# Nanobody variants against acyl carrier protein

The target is acyl carrier protein from Bacillota, and the binder is a nanobody.

Target sequence: MDKLLEILQEVNETVDYTKEEHLIDKGILDSLAILALVTEIENEFDIEISPINLVPANFNSMESLMAMINQIKEEQ

Starting nanobody sequence: QVQLVESGGGLVQAGGSLRLSCAASGSIFGDYAMGWYRQAPGKQRDFLAVISGDGRTIYADSVKGRFTISRDNAKNTAYLQMNSLKVEDTAVYYCAALKAGDVLDLYWGQGTQVTVSS

A model of the two together, with the target as the first chain:
């Protein structure tokens, strides 16, 4: 969790990631941010994010992101 | 569907320069952010630079001042200008494009080899 917060803060430090639930829907994470984030997340958590997981629902909150990460790790 | 084709790789002496191109086919280019990444053998894929449709950029600290990302929306092409190349820059370089909308459309190119000799 702390590692994920650090990555998110690198792209936008002004957001309260503990409360925001619409990161994609509100445009807080735009295409530039997501493109920078994907590899950072894969490297930090030693996972491969497949296309089926690239949906707004998985990226709209820190909780959803962490749930996606944990699911991928269990499948690997 | 978007296809990305990298070109411009090859063998170059340390201290030299290369310009990589990433041509995107048949898609909405201006809505996509584009980026460059690299992967050396036995290492993870590293983020290098990304550029938005309106020209905002983010660079990895490791390449700031040496690499410049740019794009030409009329040609559906992104570029990576690499200067002052080092042997450590030897890797396969990948282009990526992403559009965040109803889905997160992420596409990767197949890569182009860059080899920097001492």
């Amino acid at each position: 969790m702390d590692k994920l917060l650090e990555i998110l803060q690198e792209v936008n430090e002004t957001v309260d990631y503990t409360k925001e639930e619409h990161l994609i829907d509100k445009g807080i994470l735009d295409s530039l941010a997501i493109l920078a984030l994907v590899t950072e997340i894969e490297n930090e958590f030693d996972i491969e994010i497949s296309p089926i997981n690239l949906v707004p629902a998985n990226f709209n909150s820190m909780e959803s992101l962490m749930a996606m990460i944990n699911q991928i790790k269990e499948e690997q | 569907q978007v296809q990305l084709v990298e070109s411009g790789g090859g063998l170059v002496q340390a201290g030299g320069s290369l310009r990589l191109s990433c041509a995107a086919s048949g898609s909405i280019f201006g809505d996509y952010a584009m980026g460059w990444y690299r992967q050396a053998p036995g290492k993870q894929r590293d983020f290098l630079a990304v550029i938005s449709g309106d020209g905002r950029t983010i660079y990895a600290d490791s390449v700031k001042g040496r690499f410049t990302i740019s794009r030409d929306n009329a040609k559906n092409t992104a570029y990576l200008q690499m200067n002052s190349l080092k042997v450590e820059d030897t890797a396969v370089y990948y282009c990526a494009a992403l559009k965040a909308g109803d889905v997160l459309d992420l596409y990767w190119g197949q890569g182009t080899q860059v080899t920097v000799s001492s």

The structures here are computed models, and each change in binding is likewise a prediction, not a measurement. Residues are numbered sequentially along each chain.

## Variant 1: V50L

The mutation replaces Val50, in CDR2 of the nanobody, with leucine. The variant is predicted to bind better than the starting design, so it becomes the working design.

Val50 sits against the target's Leu32 and Leu35. Leu50 keeps both and also reaches the target's Ala36. Nearby, the binder's Tyr37 trades a hydrogen bond to the backbone of target Leu35 for one to Thr39, and Phe47 now touches Thr39 as well. A likely reason for the gain is that the longer aliphatic side chain buries more greasy surface on this helix.

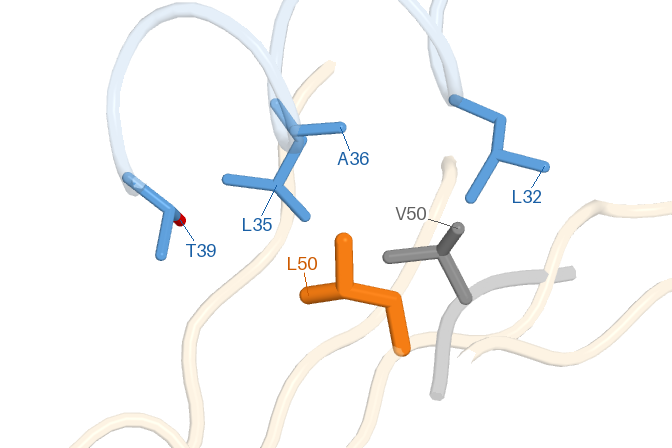
Close-up of V50L, with the old side chain in gray, the new one in orange and target residues Leu32, Leu35, Ala36 and Thr39 in blue. In every panel, a dashed line is a polar contact in that particular model; the discussion ignores those that don't recur across predictions.

## Variant 2: L104Y

Here Leu104, in CDR3, becomes tyrosine. Predicted binding is weaker, and the working design stays as it was.

Leu104 nestles among the target's Ile34, Leu54, Val55 and Phe59, a thoroughly hydrophobic group. In the model, Tyr104 gives up all four and rests on Pro56 instead. Tyrosine is bulkier and carries a polar hydroxyl, so it probably fits poorly where leucine was enclosed.

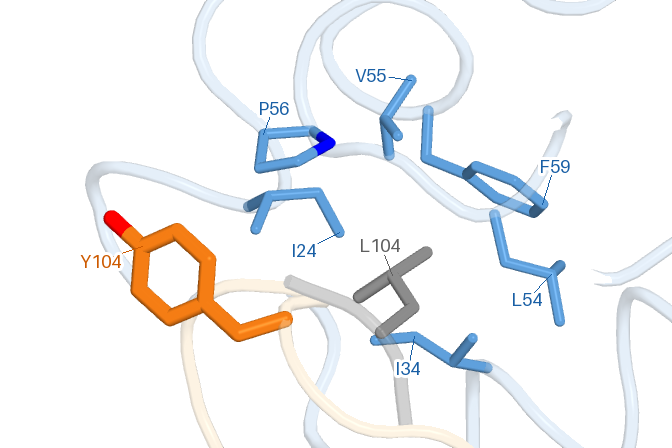
Close-up of L104Y, with target residues Ile24, Ile34, Leu54, Val55, Pro56 and Phe59.

## Variant 3: A33L

In this variant Ala33, in CDR1, becomes leucine. It is predicted to bind far worse than the working design and is not carried forward.

Ala33 is a small side chain lying close to the target's Ser31, Leu32 and Leu35. With leucine there, the model no longer settles on a reliable placement, so no new contacts can be read. The added bulk may simply lack room, even though leucine is hydrophobic like its surroundings.

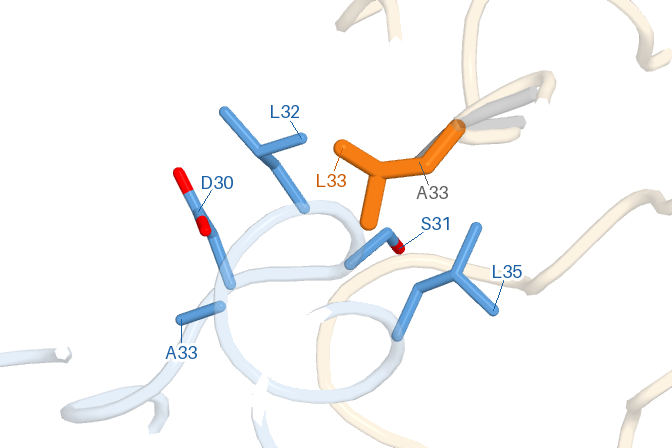
Close-up of A33L, laid onto the earlier design's pose, with target residues Asp30, Ser31, Leu32, Ala33 and Leu35.

## Variant 4: L98Y

The mutation turns Leu98, in CDR3, into tyrosine. Predicted binding is far weaker, and the working design is kept.

Leu98 touches the target's Ser31, Ile34 and Leu35, adding to the hydrophobic contact along the helix. The tyrosine version gives no dependable binding arrangement, which leaves its contacts unknown. A larger, partly polar ring is plausibly a poor substitute for a compact aliphatic side chain here.

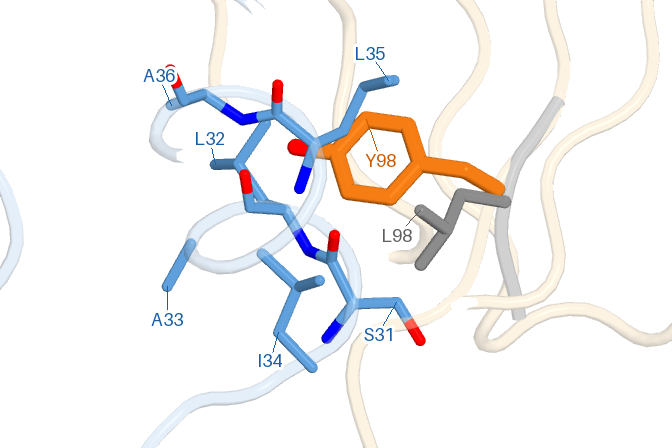
Close-up of L98Y, laid onto the earlier design's pose, with target residues Ser31, Leu32, Ala33, Ile34, Leu35 and Ala36.

## Variant 5: L104K

Position 104 changes again, this time from leucine to lysine. The variant is predicted to bind far worse, so Leu104 remains.

The contacts at stake are those with the target's Ile34, Leu54, Val55 and Phe59. No trustworthy pose emerges with Lys104. Lysine is long enough to reach, but its positive charge would be costly to bury among these greasy side chains, which probably explains the loss. Of the two replacements tried here, the charged one is predicted to do more harm than tyrosine.

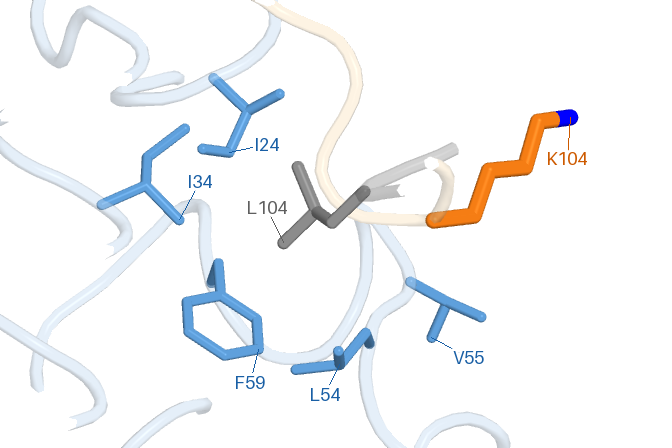
Close-up of L104K, with target residues Ile24, Ile34, Leu54, Val55 and Phe59.

## Variant 6: S52W

Ser52, in CDR2, is replaced by tryptophan. Predicted binding is far weaker than that of the working design, which is retained.

Ser52 makes one modest contact, with the target's Leu32. A tryptophan could in principle cover more of that leucine, yet the model finds no convincing position for the complex. The likely problem is size: a small side chain gives way to the largest of all in a closely packed region.

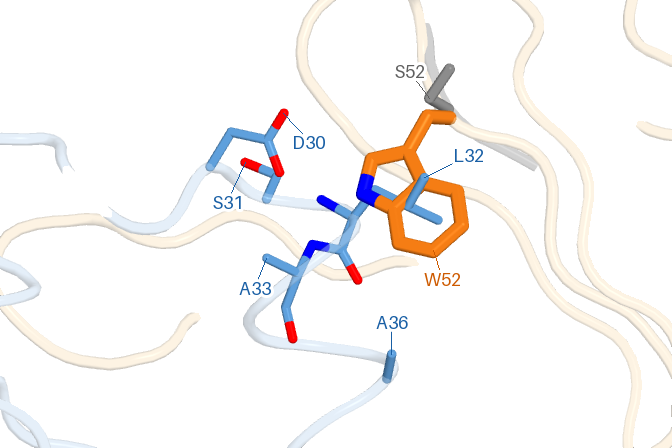
Close-up of S52W, laid onto the earlier design's pose, with target residues Asp30, Ser31, Leu32, Ala33 and Ala36.

## Variant 7: L50D

Leu50, in CDR2, becomes aspartate. The variant is predicted to bind worse, and the working design does not change.

Asp50 still lies against the target's Leu32 and Leu35 but loses Ala36. Tyr37 of the binder returns to the backbone of target Leu35, giving up its hydrogen bond to Thr39, and Phe47 also leaves Thr39. A negative charge is a poor partner for leucine and alanine, which probably outweighs the contacts that survive.

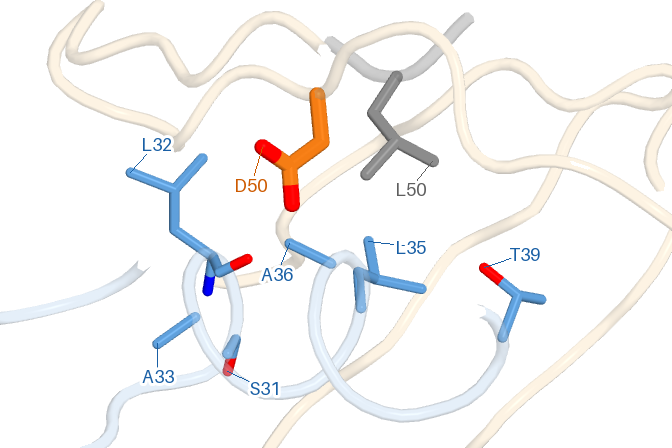
Close-up of L50D, with target residues Ser31, Leu32, Ala33, Leu35, Ala36 and Thr39.

## Variant 8: L106H

The mutation swaps Leu106, near the end of CDR3, for histidine. Predicted binding is far weaker, and Leu106 stays in the working design.

Leu106 has a single partner, the target's Leu54, in a loop beside the patch that Leu104 covers. With histidine the model offers no pose worth reading. Histidine is more polar than leucine, so a leucine-to-leucine contact is probably replaced by a less favorable one.

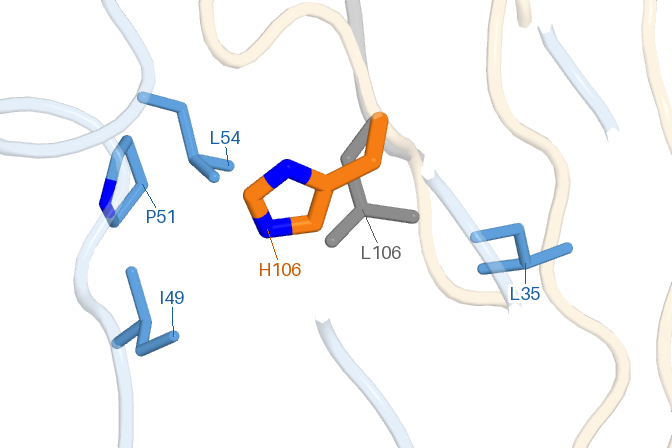
Close-up of L106H, laid onto the earlier design's pose, with target residues Leu35, Ile49, Pro51 and Leu54.

## Variant 9: L50Y

At position 50, leucine now gives way to tyrosine. This variant is predicted to bind worse than the working design and is set aside.

The contact list alone might suggest otherwise. Tyr50 keeps the target's Leu32, Leu35 and Ala36 and adds a hydrogen bond to Thr39. However, the binder's Tyr37 loses its own hydrogen bond to Thr39, Phe47 leaves the same residue, and Arg56 no longer touches Leu32. The bulkier ring may gain its bond at its neighbors' expense.

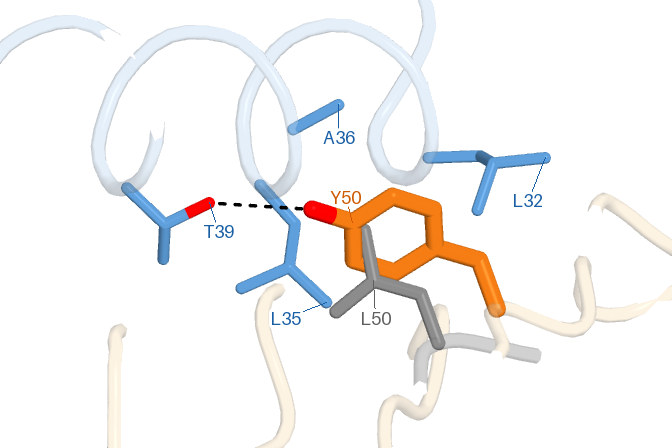
Close-up of L50Y, with target residues Leu32, Leu35, Ala36 and Thr39.

## Variant 10: Y32I

Tyr32, in CDR1, is changed to isoleucine. The variant is predicted to bind far better, and it becomes the working design.

Tyr32 has no steady contact with the target, and Ile32 only grazes target Ser31. The clearer change is next door: the binder's Asp31 now packs against target Ser31 and hydrogen-bonds to both its side chain and its backbone. In exchange, Ala100 loses a backbone hydrogen bond to Ser31, and Leu104 loses Val55. Replacing the large aromatic ring may let CDR1 settle so that Asp31 can engage, though the contacts do not prove it.

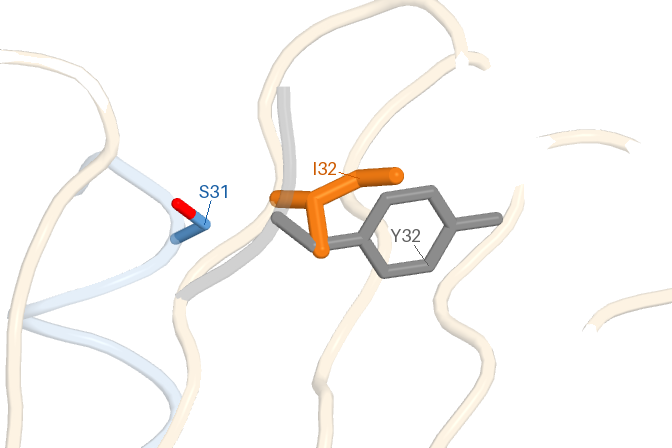
Close-up of Y32I, with target residue Ser31.

## Variant 11: D102P

Asp102, in CDR3, becomes proline. Predicted binding is about the same, so the working design stands.

Both Asp102 and Pro102 come only marginally near the target's Pro56. With so little contact before or after, a neutral result is unsurprising, even though the mutation removes a charge.

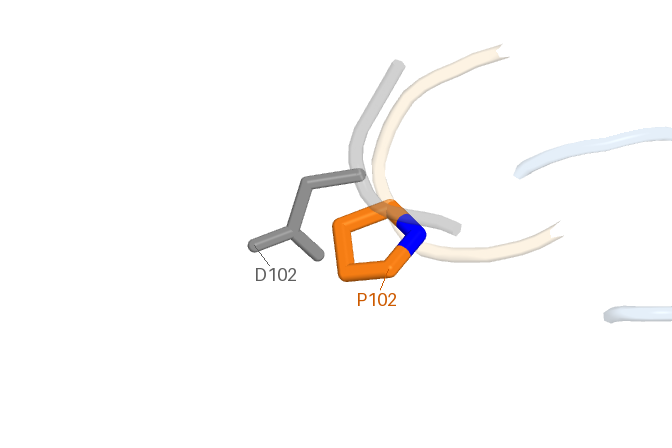
Close-up of D102P, where no target residue is close enough to be drawn.

## Variant 12: I58V

Ile58, in CDR2, is shortened to valine. The variant is predicted to bind about as well as the working design, which is left unchanged.

Ile58 rests on the target's Leu32, and Val58 does the same. The two side chains are both aliphatic and differ by one carbon, so either seems able to cover this edge of the leucine.

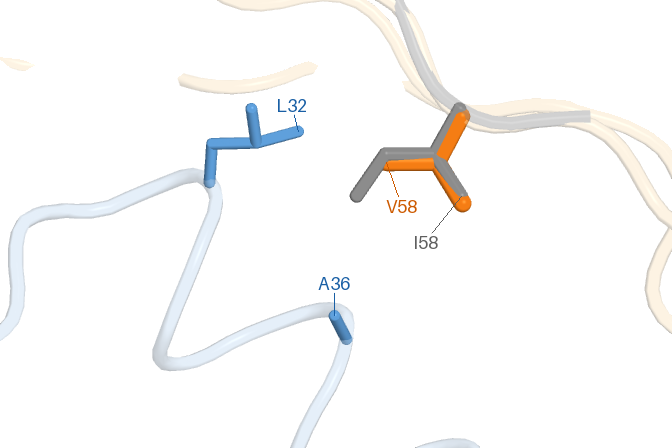
Close-up of I58V, with target residues Leu32 and Ala36.

## Variant 13: D31H

The mutation converts Asp31, in CDR1, to histidine. Predicted binding is far weaker, and Asp31 is kept.

Asp31 holds target Ser31 through side-chain hydrogen bonds to both its side chain and its backbone, and packs against it too. His31 retains only a hydrogen bond from its own backbone to that serine. Histidine lacks aspartate's compact, negatively charged group, and losing the side-chain bonds probably accounts for much of the drop.

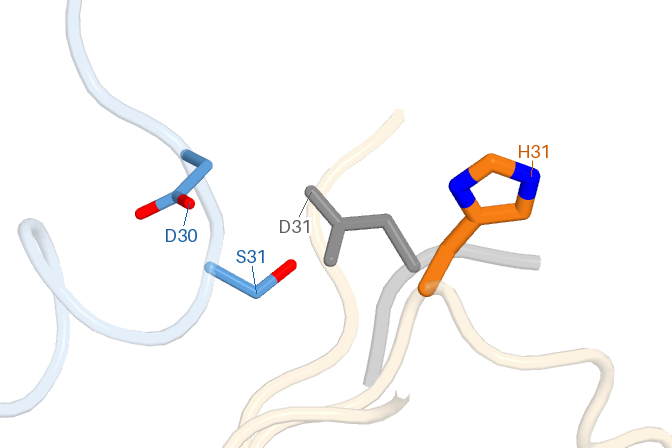
Close-up of D31H, with target residues Asp30 and Ser31.

## Variant 14: K99R

Lys99, in CDR3, becomes arginine. The variant is predicted to bind better, and it is now the working design.

Neither Lys99 nor Arg99 makes a steady contact with the target, and both carry a positive charge. The contacts therefore do not explain the gain.

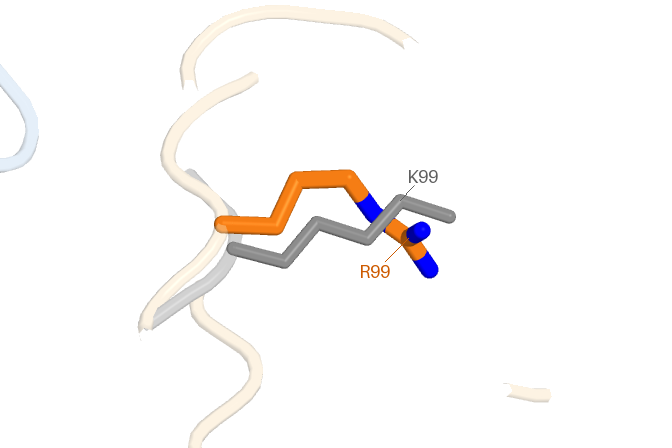
Close-up of K99R, where no target residue is close enough to be drawn.

## Variant 15: G101S

Gly101, in CDR3, is replaced by serine. Predicted binding is essentially unchanged, and the working design keeps its glycine.

Glycine and serine alike only skim the target's Ile24. The small added hydroxyl finds no new partner, which fits the flat result.

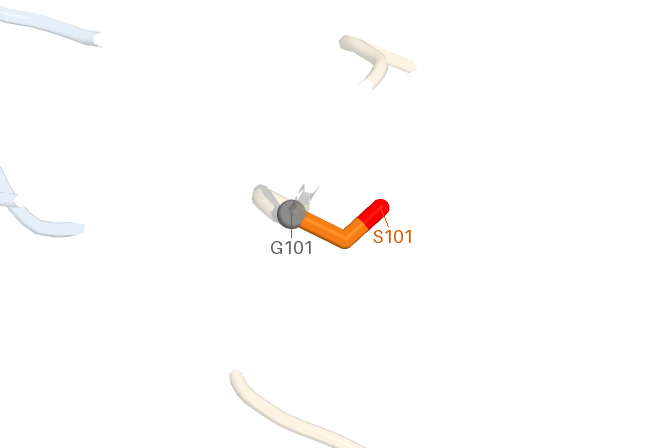
Close-up of G101S, where no target residue is close enough to be drawn.

## Variant 16: L50M

Leu50, in CDR2, becomes methionine. The variant is predicted to bind far worse, so the working design is retained.

Met50 still meets the target's Leu32 and Ala36 but loses Leu35. Methionine is also hydrophobic, so greasiness alone is not enough at this position. Its longer, more flexible side chain may fit less well, though one lost contact hardly explains so large a drop.

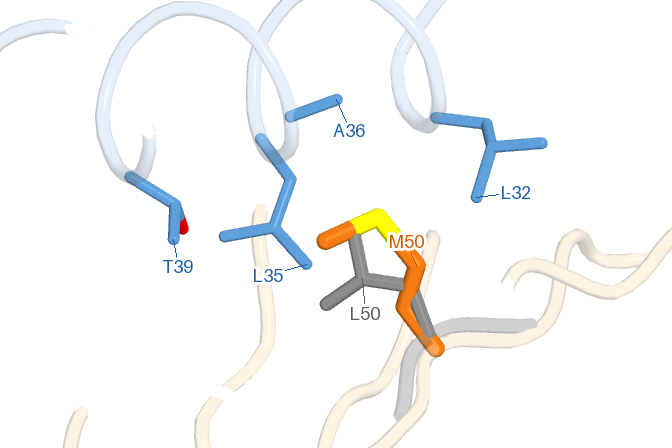
Close-up of L50M, with target residues Leu32, Leu35, Ala36 and Thr39.

## The final design

The best design carries V50L, Y32I and K99R, and is predicted to bind far better than the starting nanobody.

Final nanobody sequence: QVQLVESGGGLVQAGGSLRLSCAASGSIFGDIAMGWYRQAPGKQRDFLALISGDGRTIYADSVKGRFTISRDNAKNTAYLQMNSLKVEDTAVYYCAALRAGDVLDLYWGQGTQVTVSS

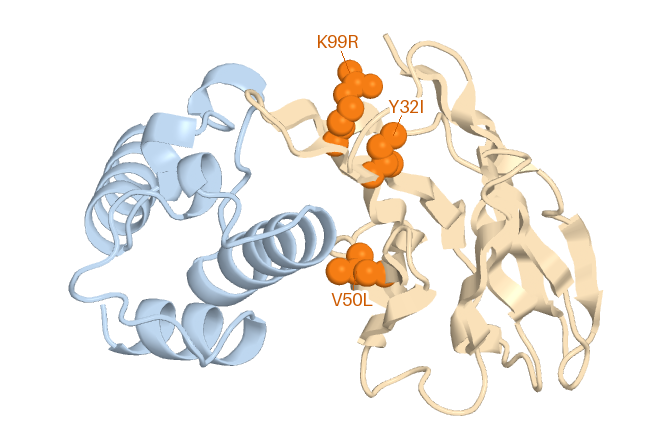
The whole final complex, with the target in pale blue, the binder in pale orange and the side chains that differ from the start as orange spheres.

## What this target wants from a binder

The predictions favor a snug hydrophobic core with polar contacts around it. At position 50, leucine facing the target's Leu32, Leu35 and Ala36 is predicted to beat valine, aspartate, tyrosine and methionine, so shape appears to matter as well as hydrophobicity. Leucine is also favored at 98, 104 and 106, where the polar or charged replacements tried are all predicted to weaken binding. Positions 33 and 52 favor their small alanine and serine over the much bulkier side chains tested. Position 58 accepts isoleucine or valine.

At the edge, aspartate at 31 suits target Ser31 far better than histidine does in the models. Isoleucine at 32 is favored over tyrosine, perhaps through its effect on Asp31. Arginine at 99 is also favored, for reasons the contacts do not show. Positions 101 and 102 seem tolerant of the single change tried at each.

What to avoid, then, is charge or extra bulk pressed into the hydrophobic core, and trusting a new hydrogen bond without checking what its neighbors lose.